The site on this target, a CesT-family type III secretion chaperone from Desulfovibrio, mixes nonpolar strand residues with acidic side chains and backbone polar groups. A helical minibinder, here 93 residues long, must cover the greasy surface without stranding polar groups that would otherwise bond to water. All structures and binding effects below are model predictions, and experiments might show something different.

Target sequence: MNKHMTPIFLYLNERFGPDAVQAEGEDQISLAVDERLILLHHFEVSEKLLMATGIAPLPENGREQLCLALLQGQYFFHKTSGMTLAVDTEARFVVLQLCVDADAKLMDDFATILENFVHVAAYWAETCRRLGEGAASPSAEVPLDLLTSGLRV

Starting binder: STRDRLAELLDIAQMLAAAHEAVERDPSRKQPLIEARRRLIRYDGVLRKTGDRKAQAVARALILAQSLHDPAGVVRMIIEDLRRRIAEEDRRS

A model of the two together, with the target as the first chain:
Amino acid sequence: MNKHMTPIFLYLNERFGPDAVQAEGEDQISLAVDERLILLHHFEVSEKLLMATGIAPLPENGREQLCLALLQGQYFFHKTSGMTLAVDTEARFVVLQLCVDADAKLMDDFATILENFVHVAAYWAETCRRLGEGAASPSAEVPLDLLTSGLRV
Amino acid sequence: STRDRLAELLDIAQMLAAAHEAVERDPSRKQPLIEARRRLIRYDGVLRKTGDRKAQAVARALILAQSLHDPAGVVRMIIEDLRRRIAEEDRRS
């Protein structure tokens, strides 16, 4: 395990226990927290740490309104707090990602970074679940109701 | 081969599905799920060395499904997709 990942691994093992944490190779950790699997990847060349988690499966129908909602939430980082909503088209999943500098100061803020990531992931997982139901559209939403009702057909 | 890798992922996905069903019946029975997830993560590491993008995408889908509140239905959908992909690979032989 590389120099940047070792402190993260030790911290996660201490906080969440060994059953929740799995190292893979030199550059990857998986973490189970609040019933959510989070992947951490270190990119040595760029010296970045990437956190990623699944948000929702990409539906067969209604992708237009889903993608519009994701992009709207991403606009000026309004509802992502600087994190990135993305679609993995090969795995057919909506993913939340965060990329941070993997430097000597990372551990100063890591607990806060992780807590915020889990919070934003939970918000978007619930939001995507509600959009998939269609019938639960909030009354205060932008007029996408016609597109949302199309999911039920 | 891609076919062999997809078959291994099918075994892992079936193990995950059984483990999720066990937790649904008895939330204290998490050990099979921990073991299935560990096997999945280890095999994903193996796949990253192979350059097999088809198998890699399925492994990512199984991993991402583990982030869902109720993953069992999505894992079953991935199992059906795996069966279709294996059949496609068999036609190429």

Initially, binder helix 2 runs past target Asp19, Gln22 and Gln28. Helix 3 covers target Leu37, Leu39, Gly54, Phe93 and Val95 and forms salt bridges with Asp88 and Glu90. Each round modifies the parent sequence, the best design up to that point.

## Round 1

Ala57→Pro, in helix 3, ranks better than the starting binder and becomes the parent sequence. Both side chains pack against target Glu90, and binder Arg53 loses its salt bridge to that residue. The contacts do not explain the gain.

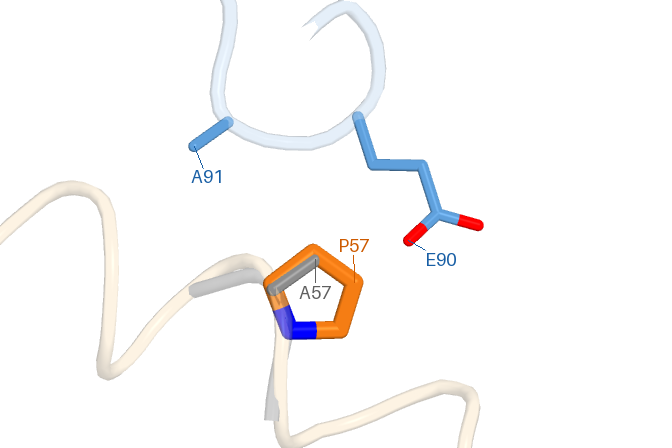
Ala57→Pro beside target Glu90 and Ala91, with the old side chain gray, the new one orange and target residues blue. Each close-up shows one of several predicted models, with close polar atoms joined by dashes; only those that persist from model to model count as bonds in the text.

## Round 2

Arg48→Glu + Leu64→Lys + Ala65→Glu + Leu68→Met scores far below the parent sequence, with no reliable binding mode. In the parent sequence, binder Arg48 hydrogen-bonds to target Gln28, while Leu64, Ala65 and Leu68 all touch target Phe93. Burying charges against that ring is probably costly, although no substitution is tested alone.

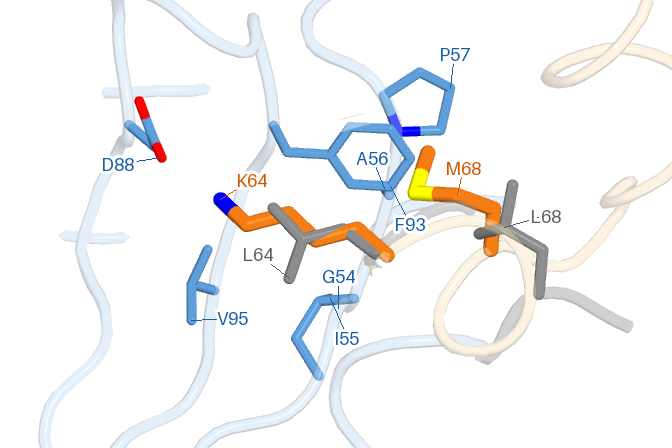
Leu64→Lys and Leu68→Met, laid onto the earlier pose, near target Gly54, Pro57, Phe93 and Val95.

## Round 3

Arg37→Gln, in helix 2, is predicted to destabilize the complex. The arginine only grazes target Gln22 and Ala32, and glutamine makes no lasting contact. Binder Asp44 and Arg48 gain polar contacts, but Ile34, Arg38 and Pro57 lose theirs with target Asp19, Pro18 and Glu90, respectively. The cost may therefore come from a shift in how the binder sits.

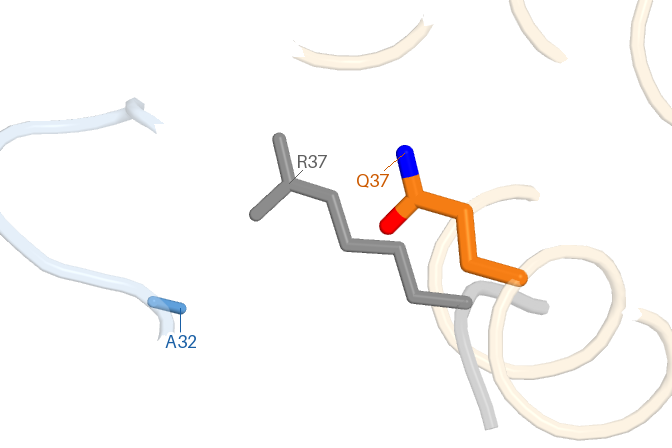
Arg37→Gln near target Ala32.

## Round 4

With Ala61→Tyr, the design ranks worse. The alanine in helix 3 rests on target Ala91; tyrosine hydrogen-bonds to target Asp88 and Glu90 and reaches Arg92 and Phe93. Meanwhile, binder Arg60 loses its salt bridge to Asp88 and Arg48 its bond to target Gln28. The bulky ring seems to make its contacts at the expense of existing ones.

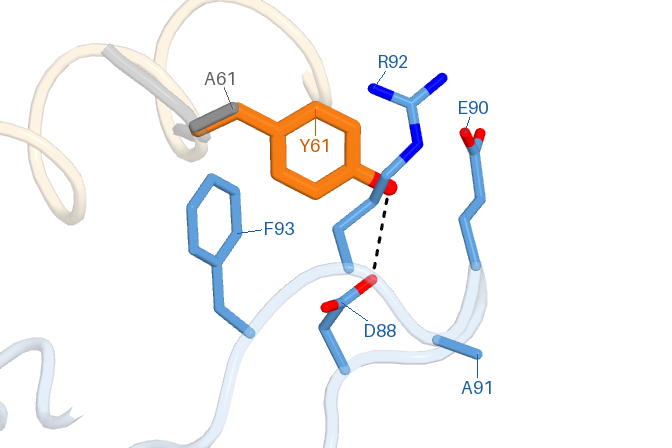
Ala61→Tyr among target Asp88, Glu90, Ala91, Arg92 and Phe93.

## Round 5

Arg37→Gln + Arg48→Phe + Ala61→Met + Gln66→Asn ranks far worse, and its placement on the target is uncertain. Phenylalanine cannot reproduce the hydrogen bond from binder Arg48 to target Gln28, methionine may crowd target Ala91, and asparagine shortens a side chain lying on target Leu37. Gln37 is already unfavorable alone, but the blame cannot be apportioned.

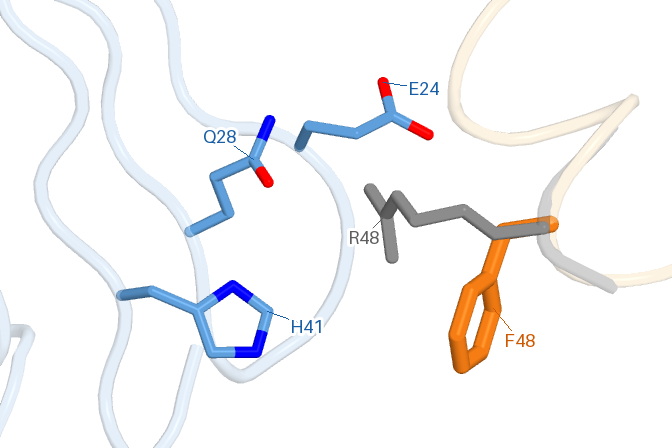
Arg48→Phe, laid onto the earlier pose, near target Glu24, Gln28 and His41.

## Round 6

Ile41→Thr + Pro57→Ala + Gln66→Val + Leu68→Met is predicted to destabilize the complex severely, leaving no trustworthy pose. The replaced residues pack on target Gln22 and Ser30 (binder Ile41), Glu90 (Pro57), Leu37 (Gln66), and Pro57 and Phe93 (Leu68). Threonine and valine both branch near the backbone and favor helices less than the residues they replace, which may contribute.

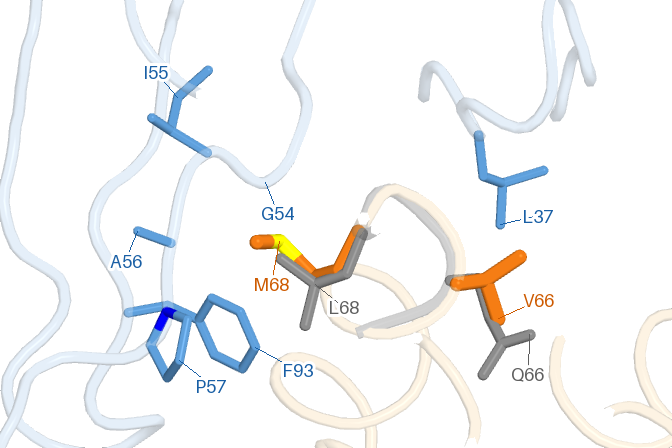
Leu68→Met and Gln66→Val near target Leu37, Pro57 and Phe93.

## Round 7

Arg38→Thr + Ala61→Arg + Ile63→Val + Ala65→Leu scores far below the parent sequence and yields no dependable arrangement. Binder Arg38 had paired with target Asp19 and bonded to the Pro18 backbone, probably beyond threonine's reach. The other substitutions enlarge the alanines facing target Ala91 and Phe93 and trim the side chain on Leu39. Any of these could contribute.

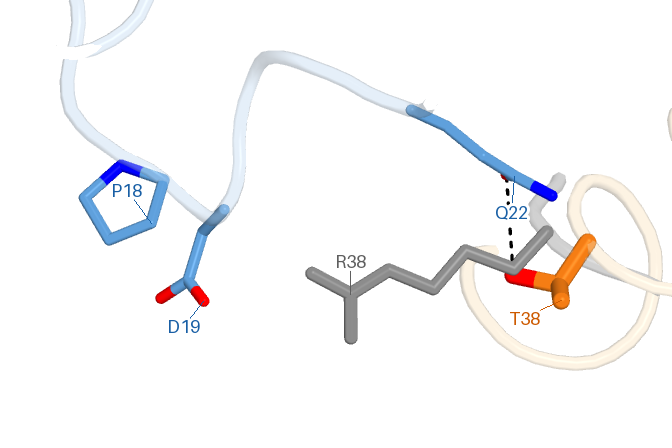
Arg38→Thr near target Pro18, Asp19 and Gln22.

## Round 8

Asp44→Glu ranks about level with the parent sequence, which is retained. Either acid in helix 2 merely brushes target Gln28, so the extra methylene finds little to do, though binder Ile41 picks up a contact with target Glu24.

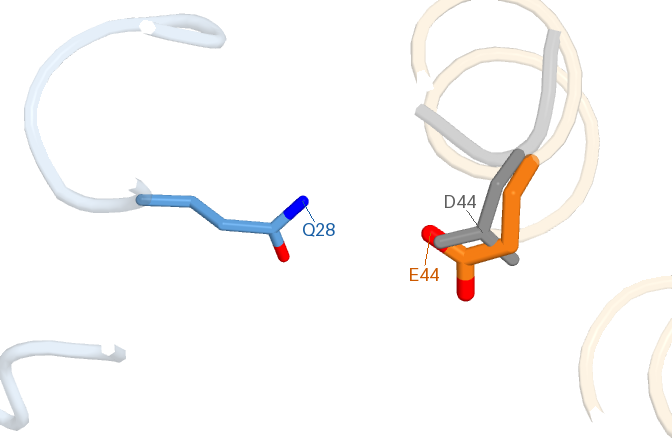
Asp44→Glu beside target Gln28.

## Round 9

Ile41→Phe + Gln66→Ala + Ser67→Gly + Leu68→Ser ranks worse. Binder Phe41 leaves target Gln22 and reaches Glu24, Leu37 and Leu39, while Ala66 still touches Leu37. Glycine bonds through its backbone to target Arg36 but lacks the serine's bonds to Thr53 and the Leu37 and Gly54 backbones. Binder Ser68 loses target Phe93, and Arg38 and Arg48 lose hydrogen bonds. Together, these losses may outweigh the new packing.

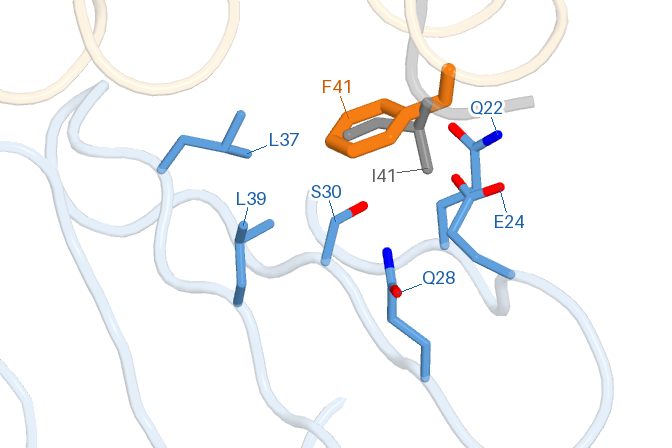
Ile41→Phe among target Gln22, Glu24, Ser30, Leu37 and Leu39.

## Round 10

Ser67→Leu is predicted to destabilize the complex sharply, and no convincing pose emerges. This helix 3 serine sits against target Gly54, hydrogen-bonding to its backbone, to the Leu37 backbone and to Thr53. Leucine has no hydroxyl and needs more room, so it probably both crowds the strands and leaves their polar groups unpaired.

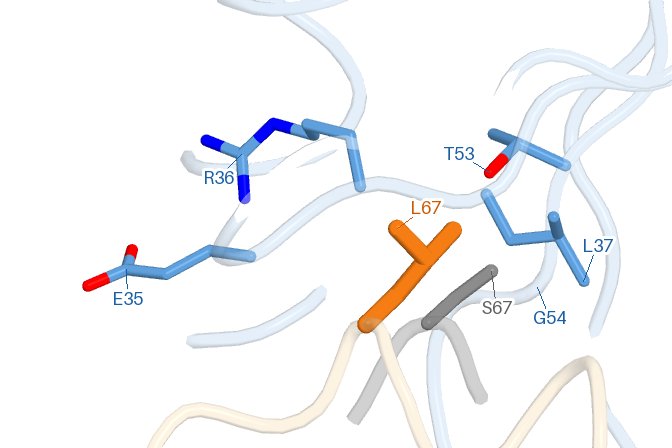
Ser67→Leu near target Arg36, Leu37, Thr53 and Gly54.

## Round 11

Leu64→Trp scores above the parent sequence and replaces it. Tryptophan keeps leucine's packing on target Gly54, Phe93 and Val95, extends to Leu39, Ala52 and Thr53, and hydrogen-bonds to Asp88. The indole appears to suit a broad nonpolar patch with an acid at its rim, supplying both a flat face and an NH donor. Binder Ser67 loses its bond to the Gly54 backbone but gains packing on target Arg36.

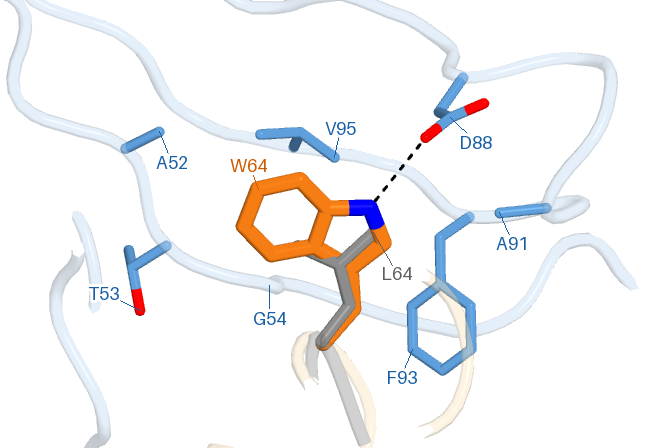
Leu64→Trp among target Ala52, Thr53, Gly54, Asp88, Phe93 and Val95.

## Round 12

Gln31→Arg + Asp44→His + Pro57→Ala + Leu68→Ala is predicted to stabilize the complex and becomes the parent sequence. In helix 2, Arg31 turns a glancing contact with target Asp19 into a salt bridge, His44 skims target Gln28, and Arg48 trades Gln28 for a salt bridge with target Asp27. Binder Ala57 still meets target Glu90. In the loop, Ala68 gives up target Pro57 and Phe93, while His69 gains target Arg129. Better charge complementarity is a plausible cause, but no substitution is isolated.

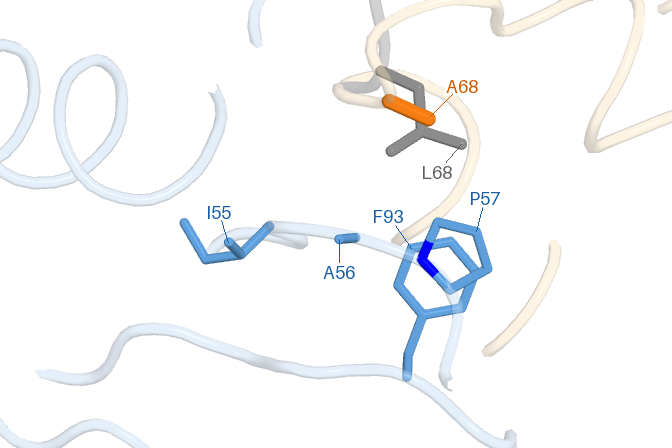
Leu68→Ala near target Ile55, Ala56, Pro57 and Phe93.

## Round 13

Arg38→Ile + Arg42→Met + Arg60→Lys + His69→Ala scores below the parent sequence. Binder Ile38 still packs on target Gln22 but loses the backbone hydrogen bond, Met42 stays peripheral, and Ala69 keeps touching target Arg129. Lys60, despite its charge, does not reproduce arginine's salt bridges to target Asp88 and Glu90. The branched guanidinium may be better at spanning both acids, although the accompanying substitutions cloud that inference.

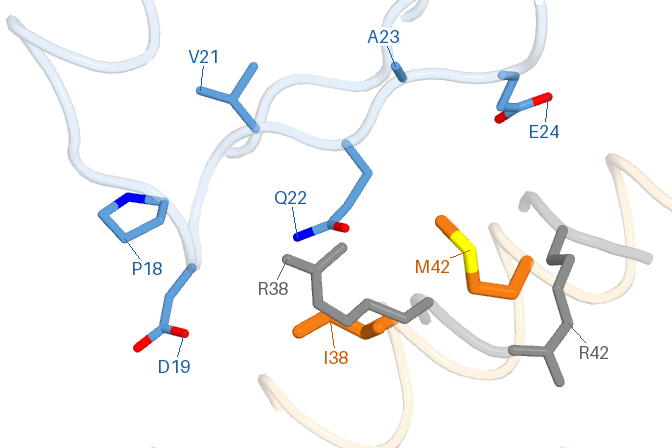
Arg38→Ile and Arg42→Met near target Asp19, Gln22, Ala23 and Glu24.

## Round 14

Arg31→His + Arg37→Asn + Arg42→Glu + Gln66→Met ranks worse. Binder His31 loses the salt bridge to target Asp19, Asn37 and Glu42 only graze target Gln22, and Met66 preserves packing on target Leu37. Binder Gly45 and Arg48 gain contacts with target Glu24, yet stripping positive charge from helix 2 plausibly costs more against this acidic surface.

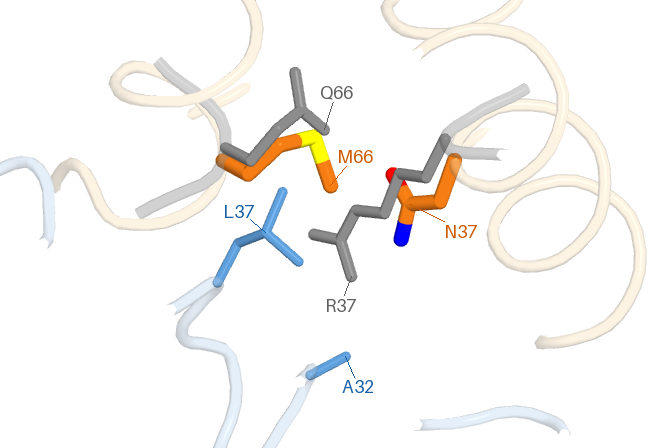
Gln66→Met and Arg37→Asn near target Ala32 and Leu37.

## Round 15

Arg38→Gln + Gly45→Pro + Ala65→Ile + Val74→Ile scores far below the parent sequence, which stays in place. Binder Gln38 keeps its contacts with target Gln22, Pro45 packs on target Glu24, and Ile65 remains on target Phe93. In helix 4, Ile74 retains target Pro57 but loses Phe93. These modest changes do not account for so large a drop; proline may strain helix 2.

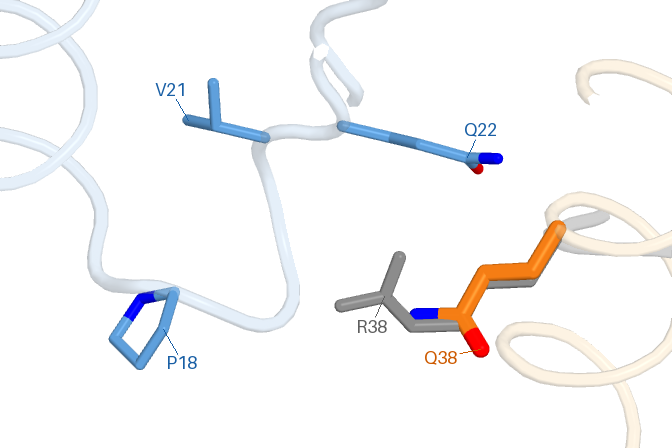
Arg38→Gln near target Pro18, Val21 and Gln22.

## The resulting design

The best design comes from round 12. It ranks far better than the start and has a confidently predicted interface. With position 57 restored to alanine, its net substitutions are Gln31→Arg + Asp44→His + Leu64→Trp + Leu68→Ala.

Final binder: STRDRLAELLDIAQMLAAAHEAVERDPSRKRPLIEARRRLIRYHGVLRKTGDRKAQAVARALIWAQSAHDPAGVVRMIIEDLRRRIAEEDRRS

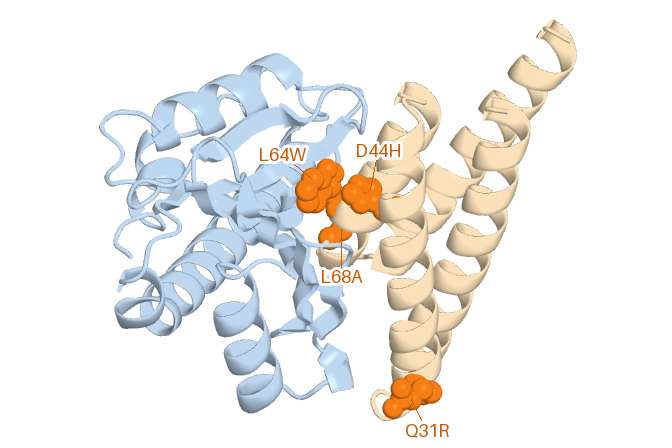
The whole final complex, with the target pale blue, the binder pale orange and side chains that differ from the start as orange spheres.

## What the predictions favor

The clearest preferences lie in binder helix 3. Position 64 favors tryptophan, covering the nonpolar patch around target Phe93 and Val95 while bonding to Asp88. Position 67 favors a small hydroxyl-bearing residue against target Thr53 and the Leu37 backbone, and position 61 does better with alanine than tyrosine. Binder Ile41, Ile63, Ala65 and Val74 supply the surrounding packing.

Around that core, the predictions favor arginines at binder positions 31, 48 and 60, facing target Asp19, Asp27 and the Asp88/Glu90 pair, though this evidence comes from combined substitutions. Arg37 is worth keeping despite its faint contacts. Avoid bulk at 61 and 67 and, more tentatively, charges against target Phe93, proline within helix 2 and loss of that helix's positive charge.